# Nanobody variants against a Photorhabdus protein

The target was a protein, or possibly one domain of it, listed as Photorhabdus luminescens subsp. laumondii TTO1 complete genome segment 12/17.

Target sequence: MAFLVKADRTTKEVFAEDFPANKGMEGEFDVQDLTNFVGGYLEMVTLRPPLNINGKEYCYMLCDEDGKRKEYPVNYIACEYLVGSHLVGSDFVVGDVVFLERHEIS

Starting nanobody, numbered sequentially along its chain: EVQLVESGGGLVQPGGSLRLSCAASGFTISNYALAWYRQAPGKGRELVAGILIKGYTAYADSVKGRFTISRDNAKNTLYLQMNSLRPEDTAVYYCAAFEVLPLDTPGEEHWGQGTLVTVSS

The predicted pose of the binder on its target:
Amino acid sequence: MAFLVKADRTTKEVFAEDFPANKGMEGEFDVQDLTNFVGGYLEMVTLRPPLNINGKEYCYMLCDEDGKRKEYPVNYIACEYLVGSHLVGSDFVVGDVVFLERHEIS
Amino acid sequence: EVQLVESGGGLVQPGGSLRLSCAASGFTISNYALAWYRQAPGKGRELVAGILIKGYTAYADSVKGRFTISRDNAKNTLYLQMNSLRPEDTAVYYCAAFEVLPLDTPGEEHWGQGTLVTVSS
């Protein structure tokens, strides 16, 4: 299960089984579905420590690696989640992001 | 009934200082990330400084070391202290508030009408 956090300040739980490219064998997302959520060049950030949201532990964050160059809007919800985990450099997160549990990517 | 009202803008000489204030009414800023944006003639609107609910701040590179953002939740007010002003800081400055809600609930977004800062050169 993945947790989509959009820059318009909406969030959504998404499941790999809900997408046509997934054969329904595992709870893993296809790379194209993840790219579609983020809208660009994927960068995977390992979260240290993992992020806990609604009783679930997320180990990775996916974002567009060019988001600041593309001048995406600030993602204030993602920033607030990440404040307590690790804010090296005190920069703001921009664009839509996806938080992943450890086994959500193949 | 929800309002953000900027004040403190005006005409100032290069090297001078201004303090902008943004008073919120009709809502409580404690659940909001707050920011100052600016728009210069012929340019798009840009982030100047932001301050998160937990007090963490970020600044545009062009203003680091000269501008300081702060918030006072008890007074329901956002501030921007602007020092060492330059002609390129001339812009309309906007206060913005972005509600951060848990779960899949869209938060409110509020903007002020702007206050003009002119740095003569």

Every structure and binding outcome described here was computed rather than measured.

## 1. Y56F and P106N

As long as Y56F and P106N were included, the binder was predicted to track the baseline, the starting design, closely. In CDR2, Y56 had rested against target V83, while F56 also reached V88, G89 and F92. In CDR3, N106 lost proline's contact with target T10. Gain and loss may have offset each other, and neither change was kept.

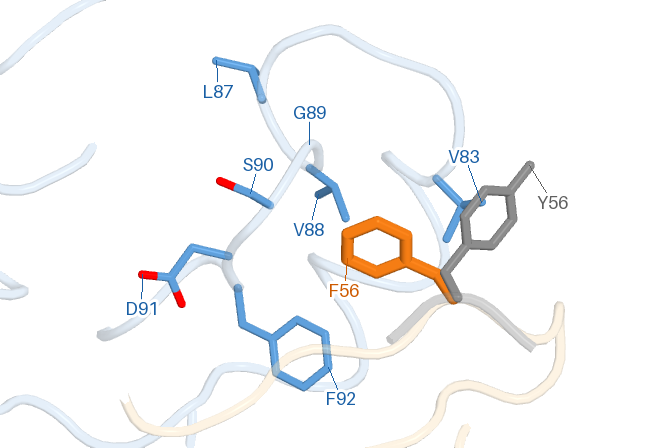
Y56F beside target V83, V88, G89 and F92, with the old side chain gray, the new one orange and target residues blue. In every panel, a dashed line is a polar contact in that particular model; only those that persist from model to model count as bonds in the text.

## 2. A33S and G50S

A33S and G50S against this target: probable impairment. A33 in CDR1 had leaned on target Y76, and G50 in CDR2 had grazed F92. The variant could not be placed reliably, but hydroxyl groups may be poorly accommodated beside these aromatic rings.

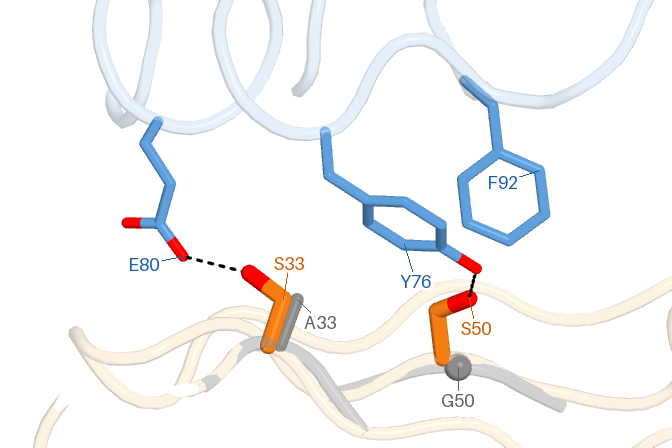
A33S and G50S with target Y76, E80 and F92.

## 3. L52Y and G107R

Predicted binding verdict, L52Y and G107R in the binder: worsened. L52 in CDR2 had fitted against target C79, E80 and F92, while G107 in CDR3 lay at the edge of R9. No dependable pose emerged. Tyrosine may have crowded the leucine's site, or arginine may have repelled target R9.

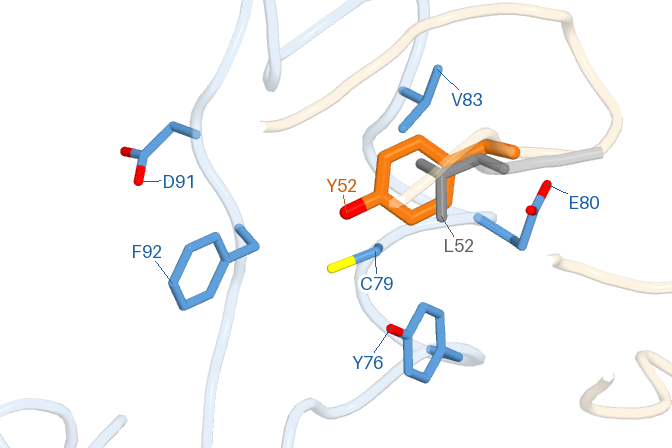
L52Y with target C79, E80 and F92.

## 4. K54N

When K54N was applied to the binder, predicted binding went down. K54 in CDR2 had lain against target V83. The variant's placement was uncertain, so its contacts offered no explanation for the decline.

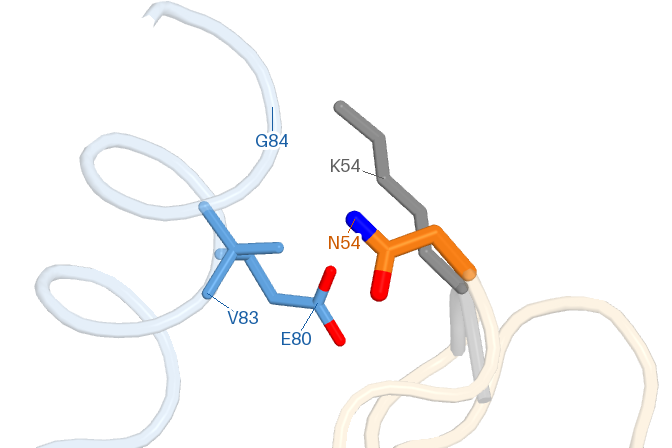
K54N with target E80, V83 and G84.

## 5. I53M and E109Q

With I53M and E109Q included, the binder was expected to underperform the baseline. I53 in CDR2 had met target E80 through packing and a backbone hydrogen bond, and E109 in CDR3 had formed a salt bridge with target R9. Losing that charge pair was a plausible cost, though the changes came together and gave no trustworthy pose.

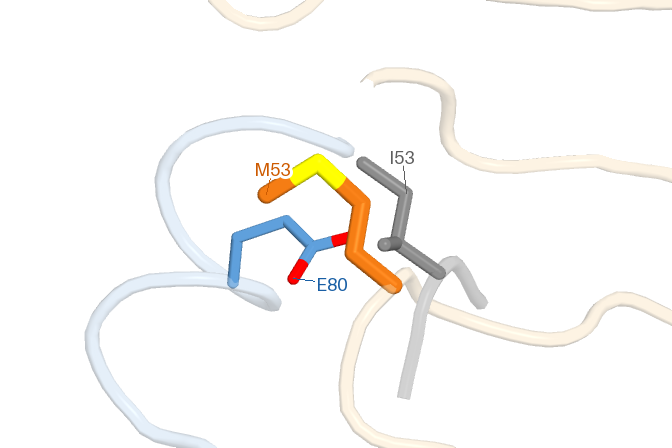
I53M with target E80.

## 6. L52Y and Y56G

L52Y and Y56G against this target: probable severe impairment. The modelling found no convincing arrangement. This design fared worse than the earlier one containing L52Y, suggesting that glycine added a penalty by removing the ring beside target V83 or by loosening CDR2.

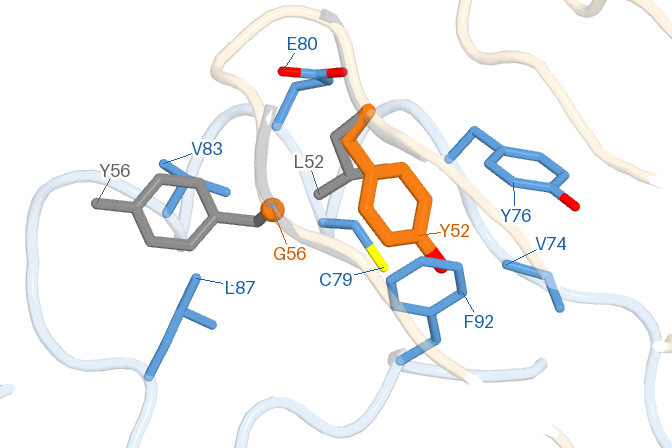
L52Y and Y56G laid onto the earlier design's pose, with target C79, E80, V83 and F92.

## 7. A58M

Predicted binding verdict, A58M in the binder: improved. In CDR2, A58 had reached only target F92, whereas methionine spanned Y76 and F92. Its long, flexible, nonpolar side chain probably filled space between the rings.

Binder L47 took up contact with target F92 as binder L52 gave it up. Binder Y56 gained packing against target S90 and a hydrogen bond to the V88 backbone. This design became the baseline.

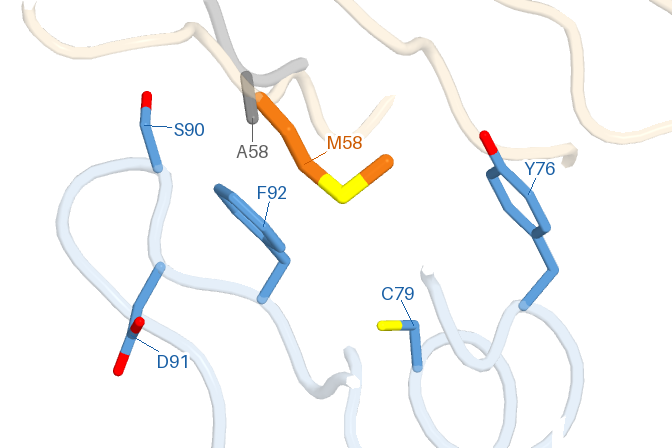
A58M with target Y76, C79 and F92.

## 8. Y59H and T105E

When Y59H and T105E were applied, predicted binding fell. Y59 in CDR2 had brushed target S90 and F92, but histidine held no lasting contact. Position 105 in CDR3 stayed marginal to target R9. Binder Y56 lost its packing against target L87 and S90 and its hydrogen bond to the D91 backbone, so the harm may have been indirect.

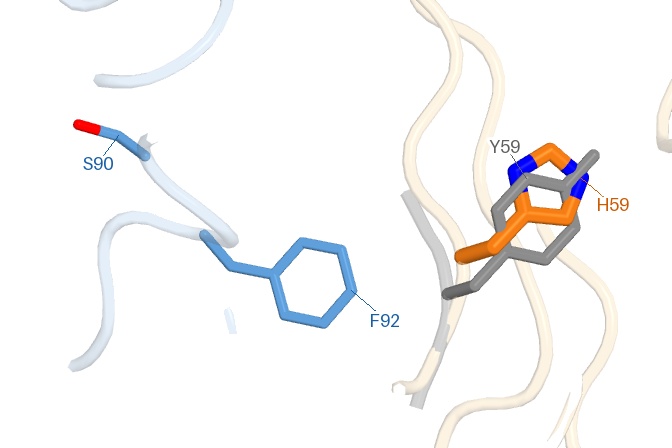
Y59H with target S90 and F92.

## 9. A33I

As long as A33I was included, the binder was predicted to trail the baseline. Isoleucine retained target Y76 and added E80. However, binder L47 lost target F92, binder V100 lost target E80, and binder G107 lost its backbone hydrogen bond to target R9. The branched side chain apparently extended its own reach at the expense of the wider fit.

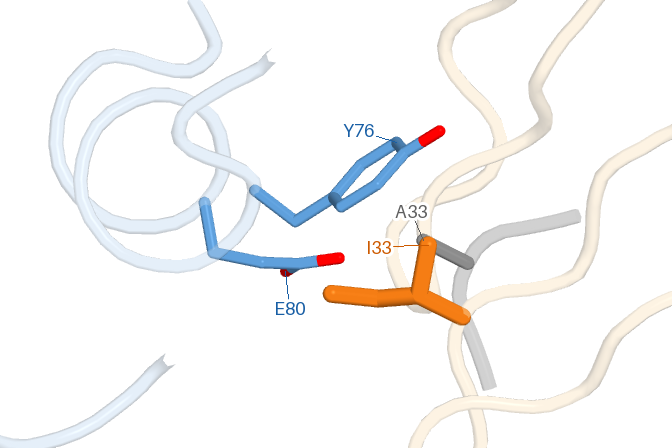
A33I with target Y76 and E80.

## 10. T57D

T57D against this target: probably a wash. Both residues hydrogen-bonded to target S90 through the CDR2 backbone, which may explain why the swap mattered little. Binder L52 gained contact with target V83, but the baseline stayed unchanged.

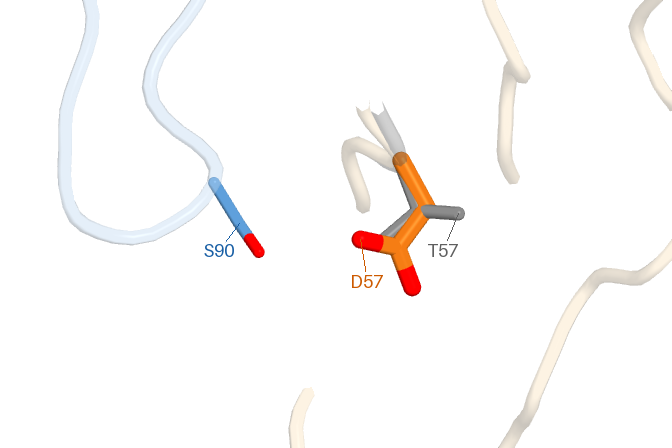
T57D with target S90.

## 11. M58A and E109Q

Predicted binding verdict, M58A and E109Q in the binder: greatly worsened. The changes removed both the methionine spanning target Y76 and F92 and the charge paired with target R9. No reliable pose remained, consistent with weakening two separate anchors, although their shares of the loss were unresolved.

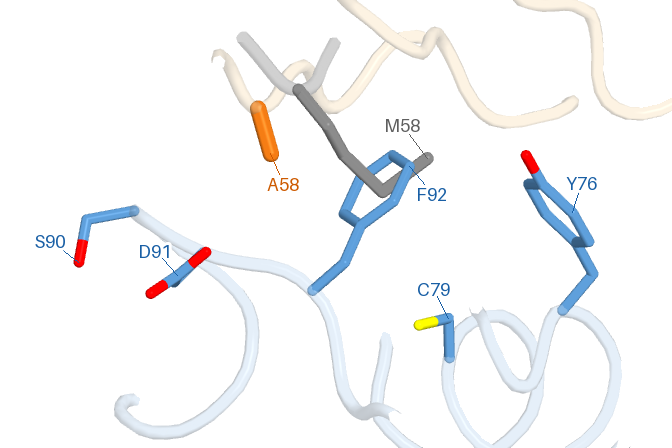
M58A with target Y76, C79 and F92.

## 12. F98Q

When F98Q was applied, predicted binding dropped sharply. F98 in CDR3 had nestled against target R9 and Y76. Glutamine touched both and added a hydrogen bond to R9, while binder E108 lost its backbone bond to that arginine. An aromatic face suits both a guanidinium group and another ring, and the new polar bond seemed a poor substitute.

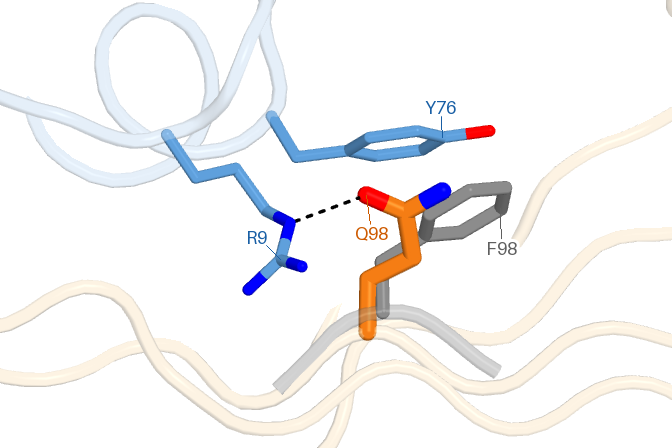
F98Q with target R9 and Y76.

## 13. T57P and G107E

With T57P and G107E included, the binder was predicted to outbind the baseline. Both positions gave up backbone hydrogen bonds, leaving P57 only skimming target S90 and E107 only skimming R9. Elsewhere, binder Y56, V100 and L103 gained packing against target V88, Y76 and I77, respectively, while binder K54 left target V83.

Proline may have stiffened CDR2, and glutamate may have complemented the arginine's charge, but neither was tested alone. Both entered the baseline.

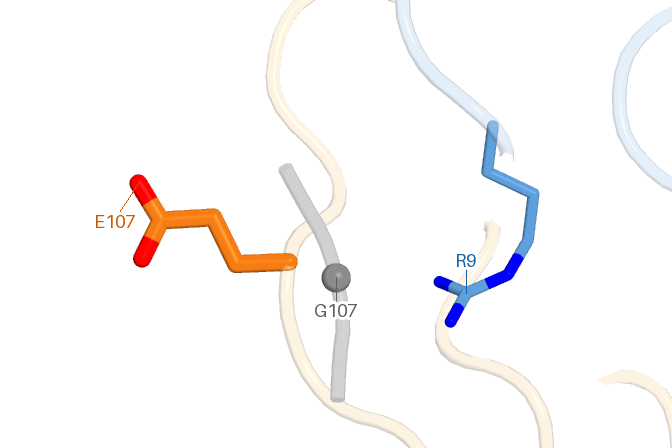
G107E with target R9.

## 14. L103W

L103W against this target: probable impairment. L103 in CDR3 had covered the target's helical residues I77 and Y81, whereas tryptophan kept only Y81. The broad, rigid ring presumably followed this surface less well than leucine.

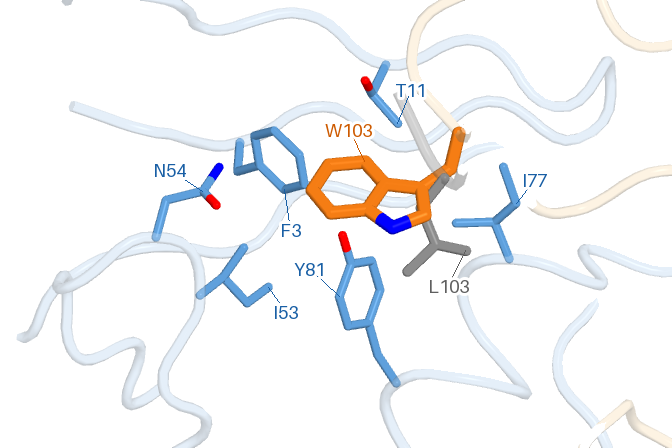
L103W with target I77 and Y81, the old binder laid onto the new pose.

## 15. M58A

Predicted binding verdict, M58A in the binder: much worse. Alanine retained target F92 but no longer reached Y76. Binder L52 replaced L47 against target F92, and binder Y56 lost both its packing and its hydrogen bond with target V88. This near reversal of design 7 suggested that methionine also organized its neighbours.

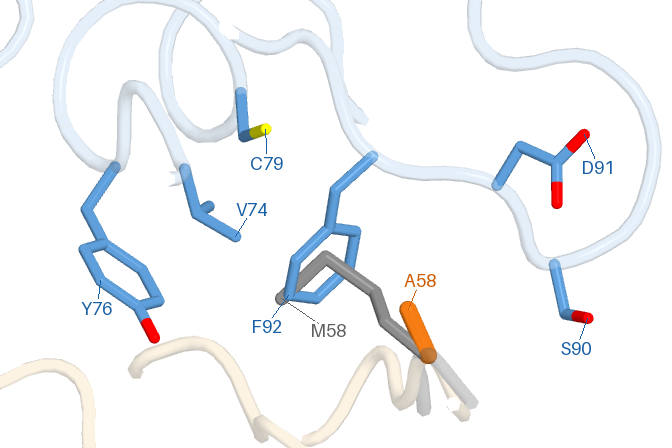
M58A with target V74, Y76 and F92.

## 16. A35E

When A35E was applied, predicted binding fell steeply. A35 in CDR1 had made only glancing contact with target Y76, and the variant had no well-defined placement. Glutamate probably forced bulk and an unpaired charge into a confined space.

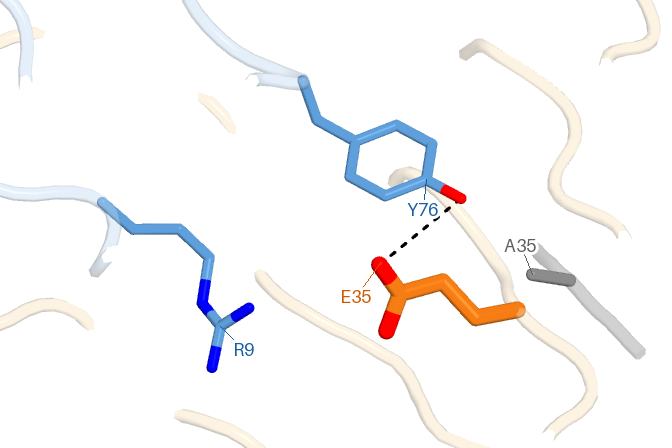
A35E with target R9 and Y76.

## 17. F98L

As long as F98L was included, the binder was expected to fall far short of the baseline. Leucine still touched target R9 and Y76, but binder L103 lost target I77 and Y81, and binder Y56 lost its bond to the target V88 backbone. Together with F98Q, this suggested that the site needed a flat aromatic ring and that hydrophobicity alone was insufficient.

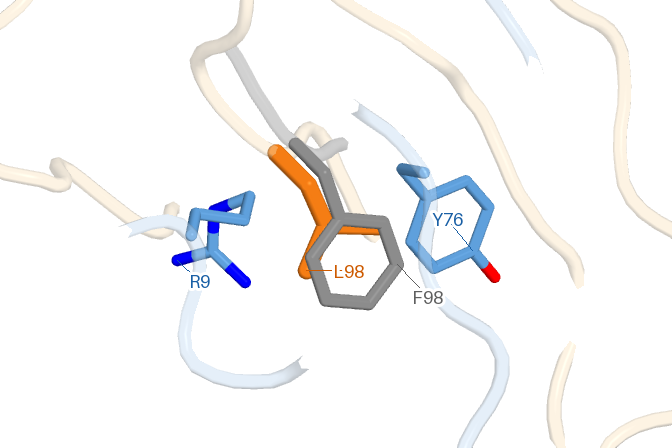
F98L with target R9 and Y76.

## 18. I53T and K54N

I53T and K54N against this target: probable improvement. T53 preserved isoleucine's packing and backbone hydrogen bond with target E80 and added a side-chain bond, its hydroxyl being a natural donor to a carboxylate. N54 rested against target V83, whereas K54 had by then lost steady contact.

K54N alone had been unfavorable in design 4, which hinted at a benefit from threonine. The baseline had since changed, however, so the credit remained uncertain. Both changes were kept.

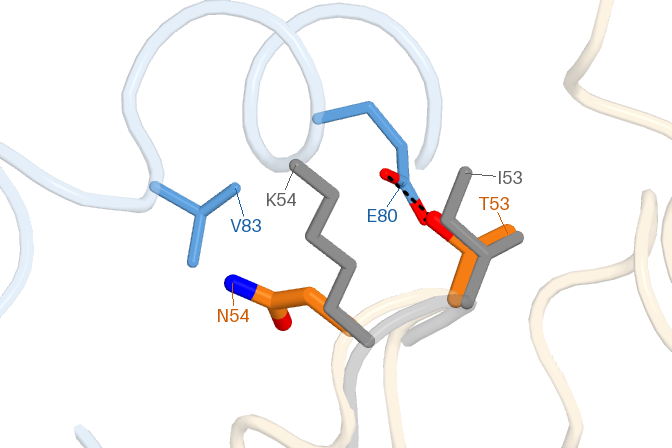
I53T and K54N with target E80 and V83.

## What the target wanted from a binder

Design 18 was the best overall, combining I53T, K54N, T57P, A58M and G107E. It had a confidently modelled interface and was predicted to bind far better than the start.

Final sequence: EVQLVESGGGLVQPGGSLRLSCAASGFTISNYALAWYRQAPGKGRELVAGILTNGYPMYADSVKGRFTISRDNAKNTLYLQMNSLRPEDTAVYYCAAFEVLPLDTPEEEHWGQGTLVTVSS

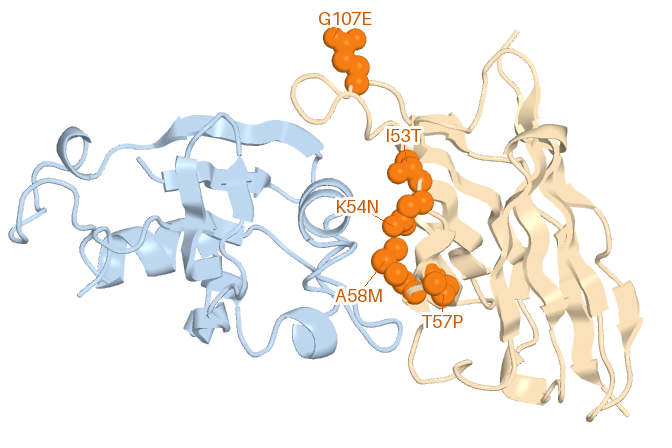
The final complex, with the target pale blue, the binder pale orange and side chains differing from the start as orange spheres.

The predictions favored a nonpolar core around target Y76 and F92, built from binder M58, aromatic F98, small A33 and framework L47, with binder Y37 hydrogen-bonding to target Y76. Along the target's helical surface, they favored aliphatic side chains at binder positions 52 and 103, accompanied by V100. Around that core, the preferred design paired binder T53 with target E80 and binder E109 with target R9, while binder Y56 lay along the target's L87 to D91 loop. Position 57 was more permissive, accepting aspartate and, alongside G107E, proline.

The predictions argued against shortening binder M58, removing the ring of F98, introducing glutamate at 35, or adding bulk at 33 or 103. Paired changes also cast doubt on tyrosine at 52, glycine at 56 and neutralizing E109. Overall, they favored side chains that preserved the surrounding fit over those that merely added a local contact.